The target was an acyl carrier protein from Burkholderia, a member of the family that shuttles growing acyl chains between biosynthetic enzymes. The site lay on a largely hydrophobic helical face, with acidic residues and a loop along one edge.

Target sequence: MTDTRAGEGMELAAILARVRDALVEFNDDADLAELGNEDSLSDTLESFTHFAFLMSLEEKFNLTIPDHEFTFSKMGTLAAIARVLSRYAKSGPDA

Starting binder, 86 residues: SSKKERREKVEEILKKALVKVLKKYGKFDEEAEELVERVVEEAIEEAEDEEELPIFVAVRRILQAAGVKNKIEAFNRFKELIKELQ

The predicted pose of the binder on its target:
Amino acid sequence: MTDTRAGEGMELAAILARVRDALVEFNDDADLAELGNEDSLSDTLESFTHFAFLMSLEEKFNLTIPDHEFTFSKMGTLAAIARVLSRYAKSGPDA
Amino acid sequence: SSKKERREKVEEILKKALVKVLKKYGKFDEEAEELVERVVEEAIEEAEDEEELPIFVAVRRILQAAGVKNKIEAFNRFKELIKELQ
Repeated sequence: MTDTRAGEGMELAAILARVRDALVEFNDDADLAELGNEDSLSDTLESFTHFAFLMSLEEKFNLTIPDHEFTFSKMGTLAAIARVLSRYAKSGPDA
Repeated sequence: SSKKERREKVEEILKKALVKVLKKYGKFDEEAEELVERVVEEAIEEAEDEEELPIFVAVRRILQAAGVKNKIEAFNRFKELIKELQ
């Protein structure tokens, strides 16, 4: 069984960039555009908005994240979100 | 006690909101009703000291199980209904 996705190392950086783009699209707020990769989303997003954003990422990446990973603690920064997405995006279709 | 009374009020509000959401964005049948009852009760018991995460996880599970396609819109509507129902 082969995975033909290009650039495993670049995959995380590419995922992170897409997560950041999705955040800006999801909530058009100048403060969010300046958010660092390791900054806590809980400090800038209301809990409902944070959760809705995570659900929007499932839609954009066409994947389902297990309940035990779908938490503010495990998906609390852009970098953490990207790491979670990279684990579940590996089973995606070939490009 | 007053803690049990608050839980029952929150449970009623959540169930009402989810029923309205499922009727609009998905399907609401006997299976969906049973799921709402069970999952909401479990989430409220898990949600200590007004923690919201177990409630949100429960809503997500229900929307998934009921086959709701526009889950983000449904989740946003849920928030609006919670505010309206108090």

Every structure and outcome described here was computed, and none was measured. The binder initially set its third and fourth helices against the target's Phe48, Phe51 and Met55, with polar contacts to the target's Glu46, Ser47, Glu58 and Asp67. Substitutions always refer to the binder.

The first design was L53F+V57A+Q64I+N76L. Binder Leu53 had rested on the target's Phe51, Thr71 and Phe72, Val57 on Phe51 and Asn76 on Phe48, while Gln64 grazed the edge of the site. Predicted affinity increased, and this became the working design. The new residues at 53, 57 and 76 kept the same partners, and binder Arg60 gained the target's Met55, though a few other contacts lapsed. A ring at 53 and a leucine at 76 plausibly suited their aromatic neighbors, but neither was tested alone.

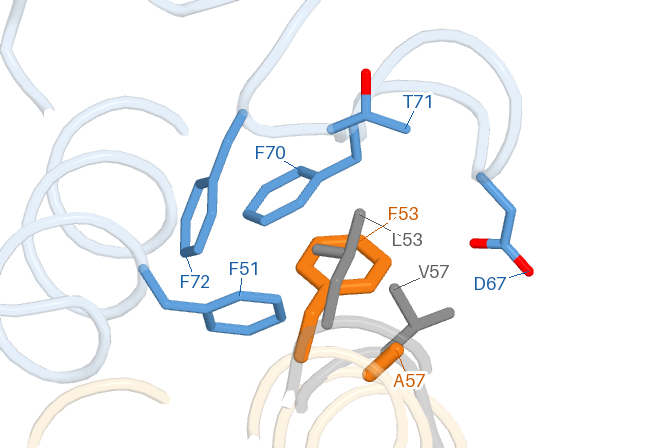
L53F and V57A near target Phe51, Thr71 and Phe72, with old side chains gray, new ones orange and target residues blue. In every panel, a dashed line is a polar contact in that particular model; some don't hold up in repeat predictions, and the text doesn't count them.

E52Y+F53Y+R60Q+I64V included the binder's main polar contacts. Glu52 had hydrogen-bonded to target Ser47, and Arg60 had formed salt bridges with target Glu58 and Asp67, bonded to the Ile65 backbone and lain across Phe51, Met55 and Phe70. The design was strongly disfavored by the calculation and had no reliable binding mode. Glutamine, shorter and uncharged, probably could not maintain the arginine's network.

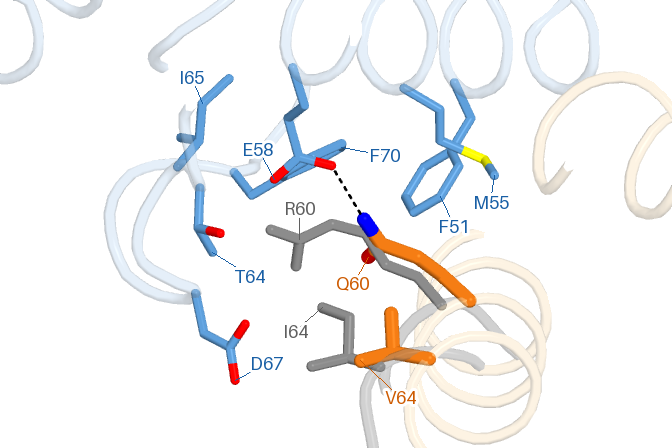
R60Q and I64V beside target Glu58, Thr64 and Asp67.

In F53L+L63V+I72V+L76W, position 53 reverted to leucine. Of the other binder residues, Leu63 had brushed target Met55, Ile72 had contacted target Ala52 and Ser56, and Leu76 target Phe48. Predicted affinity was essentially unchanged, and the working design stayed. Leu53 kept the same partners, Val72 shifted toward target Met55 and Glu59, and Trp76 added target Ala52. These positions seemed to accept hydrophobic residues of different sizes.

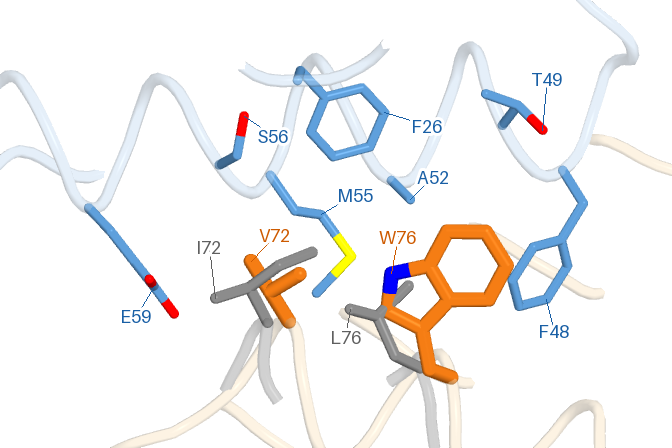
I72V and L76W near target Phe48, Ala52, Met55 and Glu59.

Next came F53P+K71L+F75N+K79Q. Binder Phe75 had sat among the target's Phe48, Phe51, Ala52 and Met55, with Lys71 just reaching Met55 and Lys79 lying on Phe48. The variant was predicted to bind far worse, and its placement was uncertain. Asparagine would cover that greasy patch poorly, and proline could have distorted the third helix.

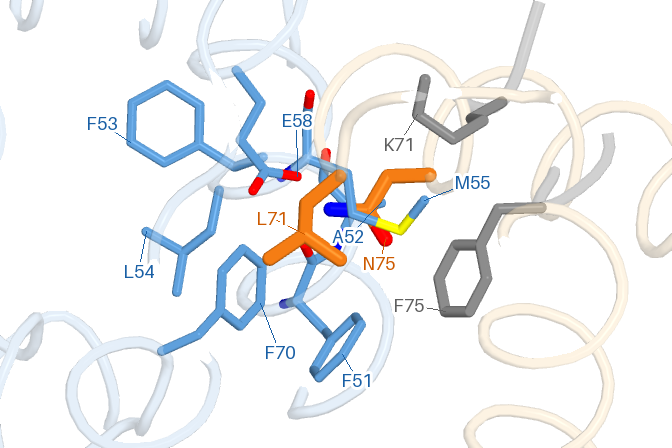
F75N and K71L, overlaid on the earlier pose, near target Phe51, Ala52 and Met55.

F56Q+R60F+K71M+K79F changed both lysines along with Arg60 and Phe56, whose ring had lain against target Ser47, Phe48 and Phe51. Predicted affinity fell sharply, leaving no dependable model of the complex. The chemistry looked inverted, with an amide facing aromatic rings and a ring facing carboxylates.

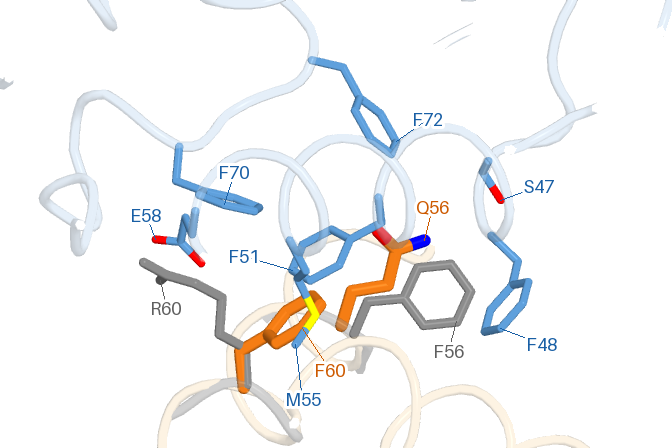
R60F and F56Q, superposed on the earlier pose, with target Phe48, Phe51 and Glu58.

E52S+F56M+R60F+F75L replaced the binder's hydrogen-bond partner for target Ser47, its salt-bridging arginine and both rings between target Phe48 and Phe51. The calculation heavily disfavored it and could not settle on a pose. Methionine and leucine are hydrophobic, but they may have fitted less well than flat rings, and the salt bridges were impossible too.

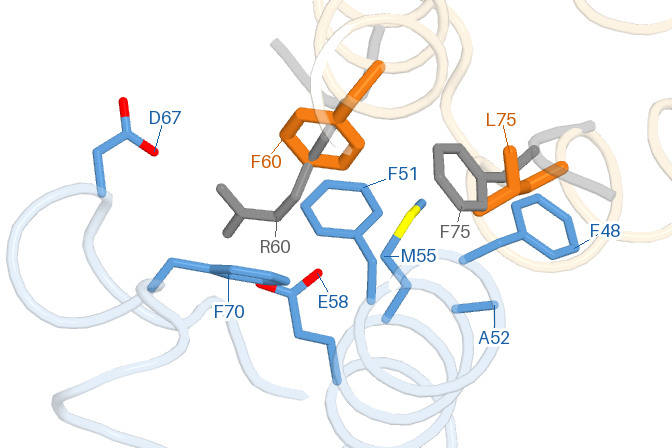
R60F and F75L with target Phe48, Phe51, Met55 and Glu58.

E52Q+F53K+F56Y+R61Y altered the binder residues facing target Ser47 and Phe51, plus Arg61, which had paired with target Asp67. It was predicted to bind much worse, with no trustworthy docking. Although Arg60 and Phe75 remained, a charge at 53 and a hydroxyl at 56 were probably costly to bury.

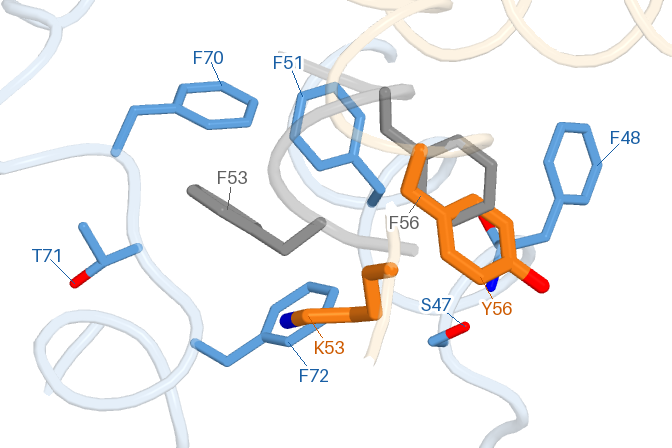
F56Y and F53K, placed on the earlier pose, near target Phe48, Phe51 and Phe72.

In V36I+I72L+F78W+K79G, binder Val36 and Phe78 had made no lasting contact, Ile72 had touched target Ala52 and Ser56, and Lys79 target Phe48. The calculation favored this combination, which became the working design. Leu72 kept the same partners, while Trp78 now reached target Phe48 and Gly79 scarcely did. The indole may have covered that ring better than the lysine had, although the four substitutions were not separated.

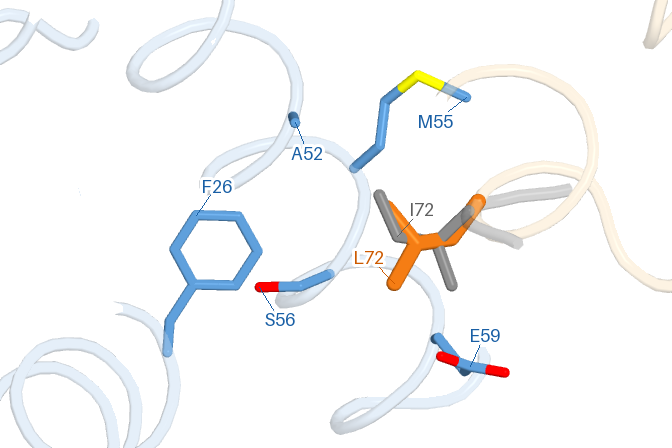
I72L beside target Ala52 and Ser56.

E52A+F53Y+R60F+F75W removed the side chains bonding to target Ser47, Glu58 and Asp67 and enlarged two binder rings that had contacted target Phe51. Predicted affinity decreased steeply, and no convincing complex emerged. Losing the polar anchors might have sufficed, with crowding at 75 a further possibility.

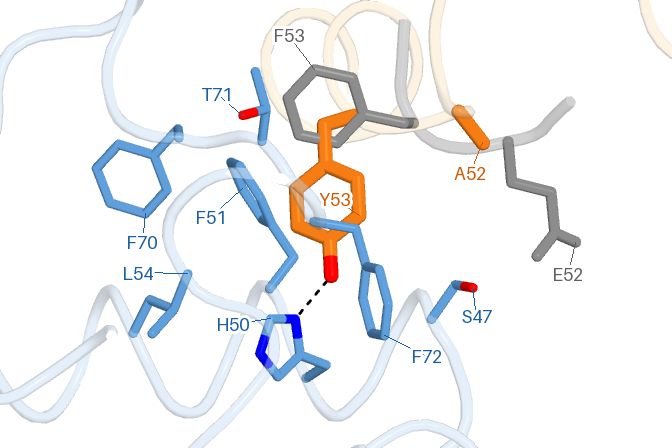
F53Y and E52A near target Ser47, Phe51 and Phe72.

F53M+L63G+L72K+F75Y changed four hydrophobic binder residues that had stretched from target Phe72 across Met55 to Ser56. It was strongly disfavored by the calculation, and its orientation was unresolved. Lys72 and Tyr75 would bring polar groups onto mostly nonpolar surface, and Gly63 may have weakened its helix.

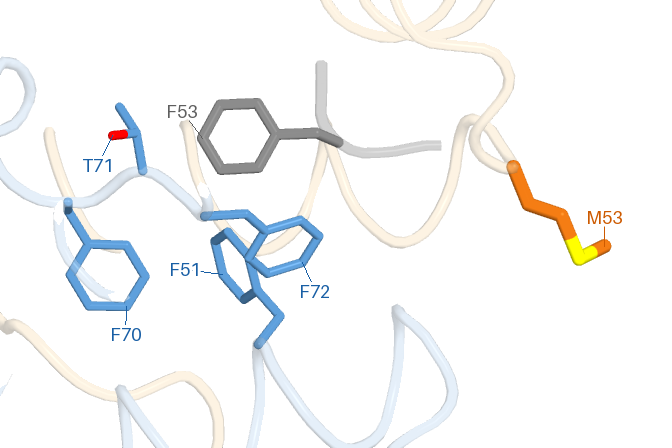
F53M, overlaid on the earlier pose, beside target Phe51, Thr71 and Phe72.

E52Q+A57F+R60K+G79M exchanged Glu52 and Arg60 for close relatives and enlarged Ala57 and Gly79, which had sat by target Phe51 and Phe48, respectively. This design was predicted to bind worse. Gln52 still bonded to target Ser47, and Phe57 added target Asp67 and Phe70. Met79 contacted target Phe48, but binder Trp78 no longer did. Lys60 kept the salt bridge to target Glu58 while losing Asp67 and the Ile65 backbone, suggesting that one amine could not serve as many partners as a guanidinium group.

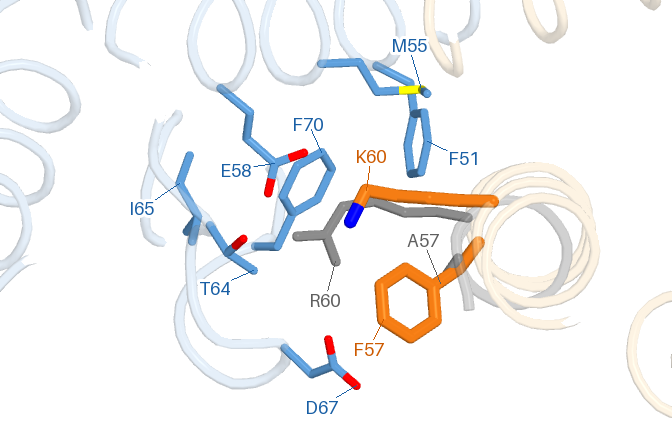
R60K and A57F near target Glu58, Ile65, Asp67 and Phe70.

E52D+R60L+L72Y+L76F shortened the acid facing target Ser47, removed the arginine, and put rings where binder leucines had met target Ala52, Ser56 and Phe48. Predicted affinity dropped greatly, with no well-defined pose. Leucine could mimic the arginine's hydrocarbon stem but none of its polar bonds, which was one likely cause.

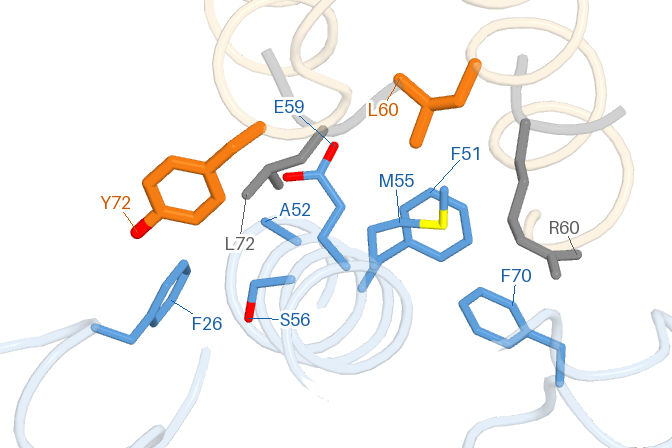
R60L and L72Y with target Phe51, Met55 and Ser56.

E52V+F56K+R61E+F75M took out the Ser47 hydrogen bond, both rings between target Phe48 and Phe51, and Arg61, by then only loosely associated with target Asp67. The variant was predicted to bind far worse and could not be placed reliably. Lysine among the target's rings seemed a poor match, and Glu61 might have repelled the aspartate.

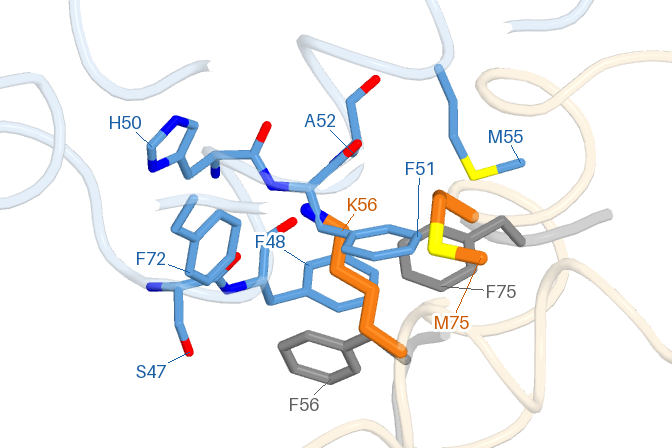
F56K and F75M, superposed on the earlier pose, near target Phe48, Phe51 and Met55.

In S1P+L14V+E50D+G79Q, only binder Gly79 had touched the target, and only lightly, at Phe48. The calculation showed no clear preference, so the working design was retained. Gln79 lay against that ring while binder Trp78 lost it, as had happened with Met79. The two positions may have competed for one surface.

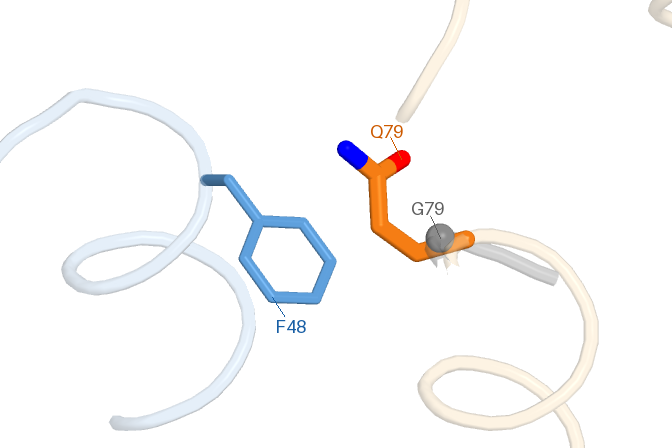
G79Q beside target Phe48.

I64N+F75L+L76N+W78L changed the three binder residues of the fourth helix that had covered target Phe48, plus Ile64, at the fringe by target Thr64. Predicted affinity decreased greatly. Leu75 kept target Phe48 and Ala52 but lost Phe51 and Met55, Asn76 hardly reached Phe48, and Leu78 made no stable contact. New contacts from binder Lys71 and Leu72 evidently did not compensate. With Arg60 still present, the result pointed to this hydrophobic cluster as important in its own right.

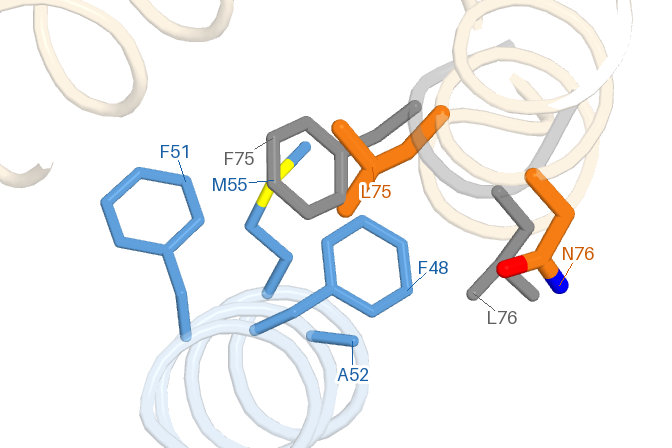
F75L and L76N against target Phe48, Phe51, Ala52 and Met55.

F56L+L63V+K71L+F75W made one central binder ring aliphatic and the other larger, and changed two residues that had skimmed target Met55. The calculation strongly disfavored it and gave no credible pose. Since L63V had appeared earlier without apparent harm, a poor fit at 56 or 75 seemed the likelier explanation.

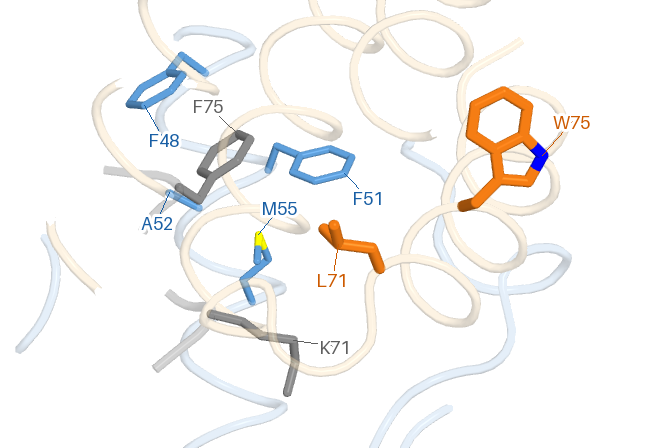
F75W and K71L, placed on the earlier pose, near target Phe48, Phe51 and Met55.

E52Q+F53M+F56L+A57W reworked the stretch of the binder's third helix that had faced target Ser47 and Phe51. It was predicted to bind worse. Met53 and Leu56 retained their predecessors' partners, Gln52 drifted from target Ser47, and Trp57 gained a hydrogen bond to the target's Asp67 backbone. The contacts explained little, though the lost rings may have fitted more closely.

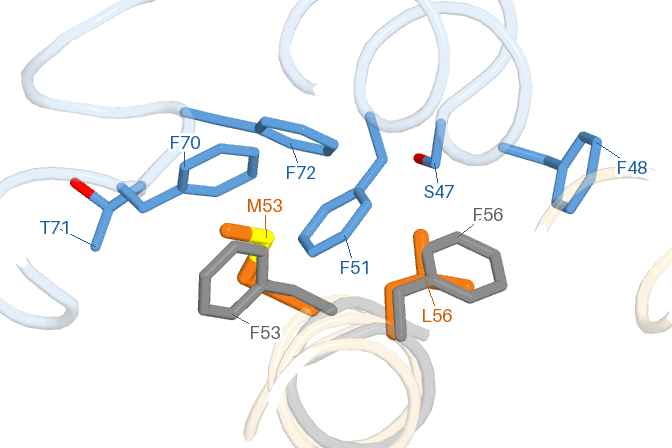
F53M and F56L near target Phe48, Phe51 and Phe72.

In E41K+A57V+R61K+L76F, binder Glu41 had been away from the interface, Ala57 on target Phe51, Arg61 near Asp67 and Leu76 on Phe48. Predicted affinity stayed about level, and the substitutions were not kept. Val57 added target Asp67 and Phe70, and Phe76 added target Phe26 and Ala52. There was apparently room here, but touching more residues brought no net benefit.

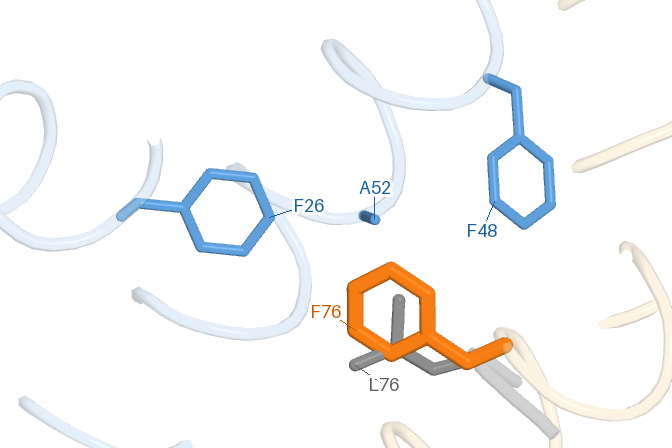
L76F among target Phe26, Phe48 and Ala52.

F53W+A57M+R60I+L72H replaced three binder residues that had lain on target Phe51, together with Leu72 by target Ala52 and Ser56. The design was heavily disfavored by the calculation. The binder shifted, with Trp53 spreading from target Ser47 to Met75 and His72 bonding to target Glu58, while Ile60 retained only target Phe51. The broad tryptophan contact apparently could not offset the missing arginine network.

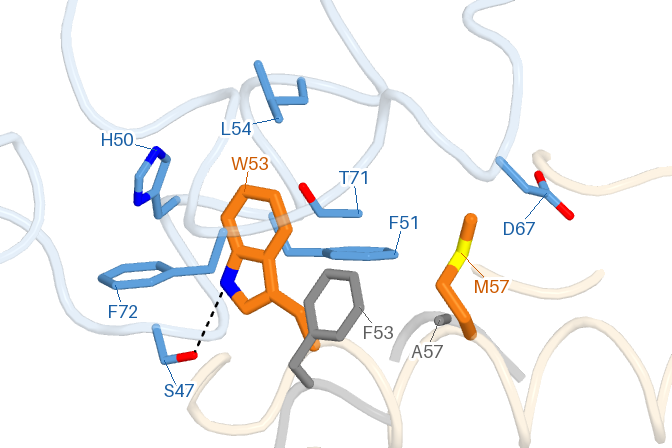
F53W and A57M near target Phe51, Asp67 and Phe72.

The best design overall was therefore the eighth, carrying V36I+L53F+V57A+Q64I+I72L+N76L+F78W+K79G relative to the start. It was predicted to bind better than the starting binder, and its interface was modelled with confidence.

Final sequence: SSKKERREKVEEILKKALVKVLKKYGKFDEEAEELIERVVEEAIEEAEDEEEFPIFAAVRRILIAAGVKNKLEAFLRWGELIKELQ

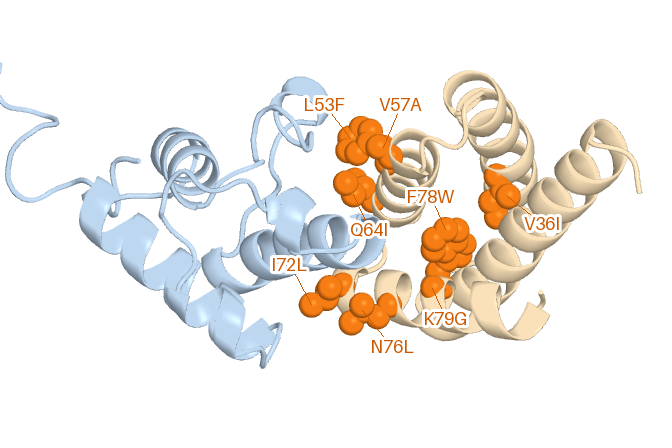
The final complex, with the target pale blue, the binder pale orange and side chains differing from the start as orange spheres.

The predictions favored a binder that covered the target's Phe48, Phe51 and Met55 with phenylalanines at 56 and 75, and engaged the target's Glu58, Asp67 and Ile65 backbone with an arginine at 60. Every design altering one of these three was disfavored, though always with other substitutions present. The same held for binder Glu52, the partner of target Ser47.

Around that core, the calculation accepted phenylalanine or leucine at binder position 53, alanine or valine at 57, a branched aliphatic residue at 72, and leucine or an aromatic residue at 76. Tryptophan at 78 reached target Phe48 when 79 was glycine. The predictions argued against polar or charged groups on the aromatic patch, resizing the two central rings, and trading the arginine's polar bonds for extra hydrophobic contact.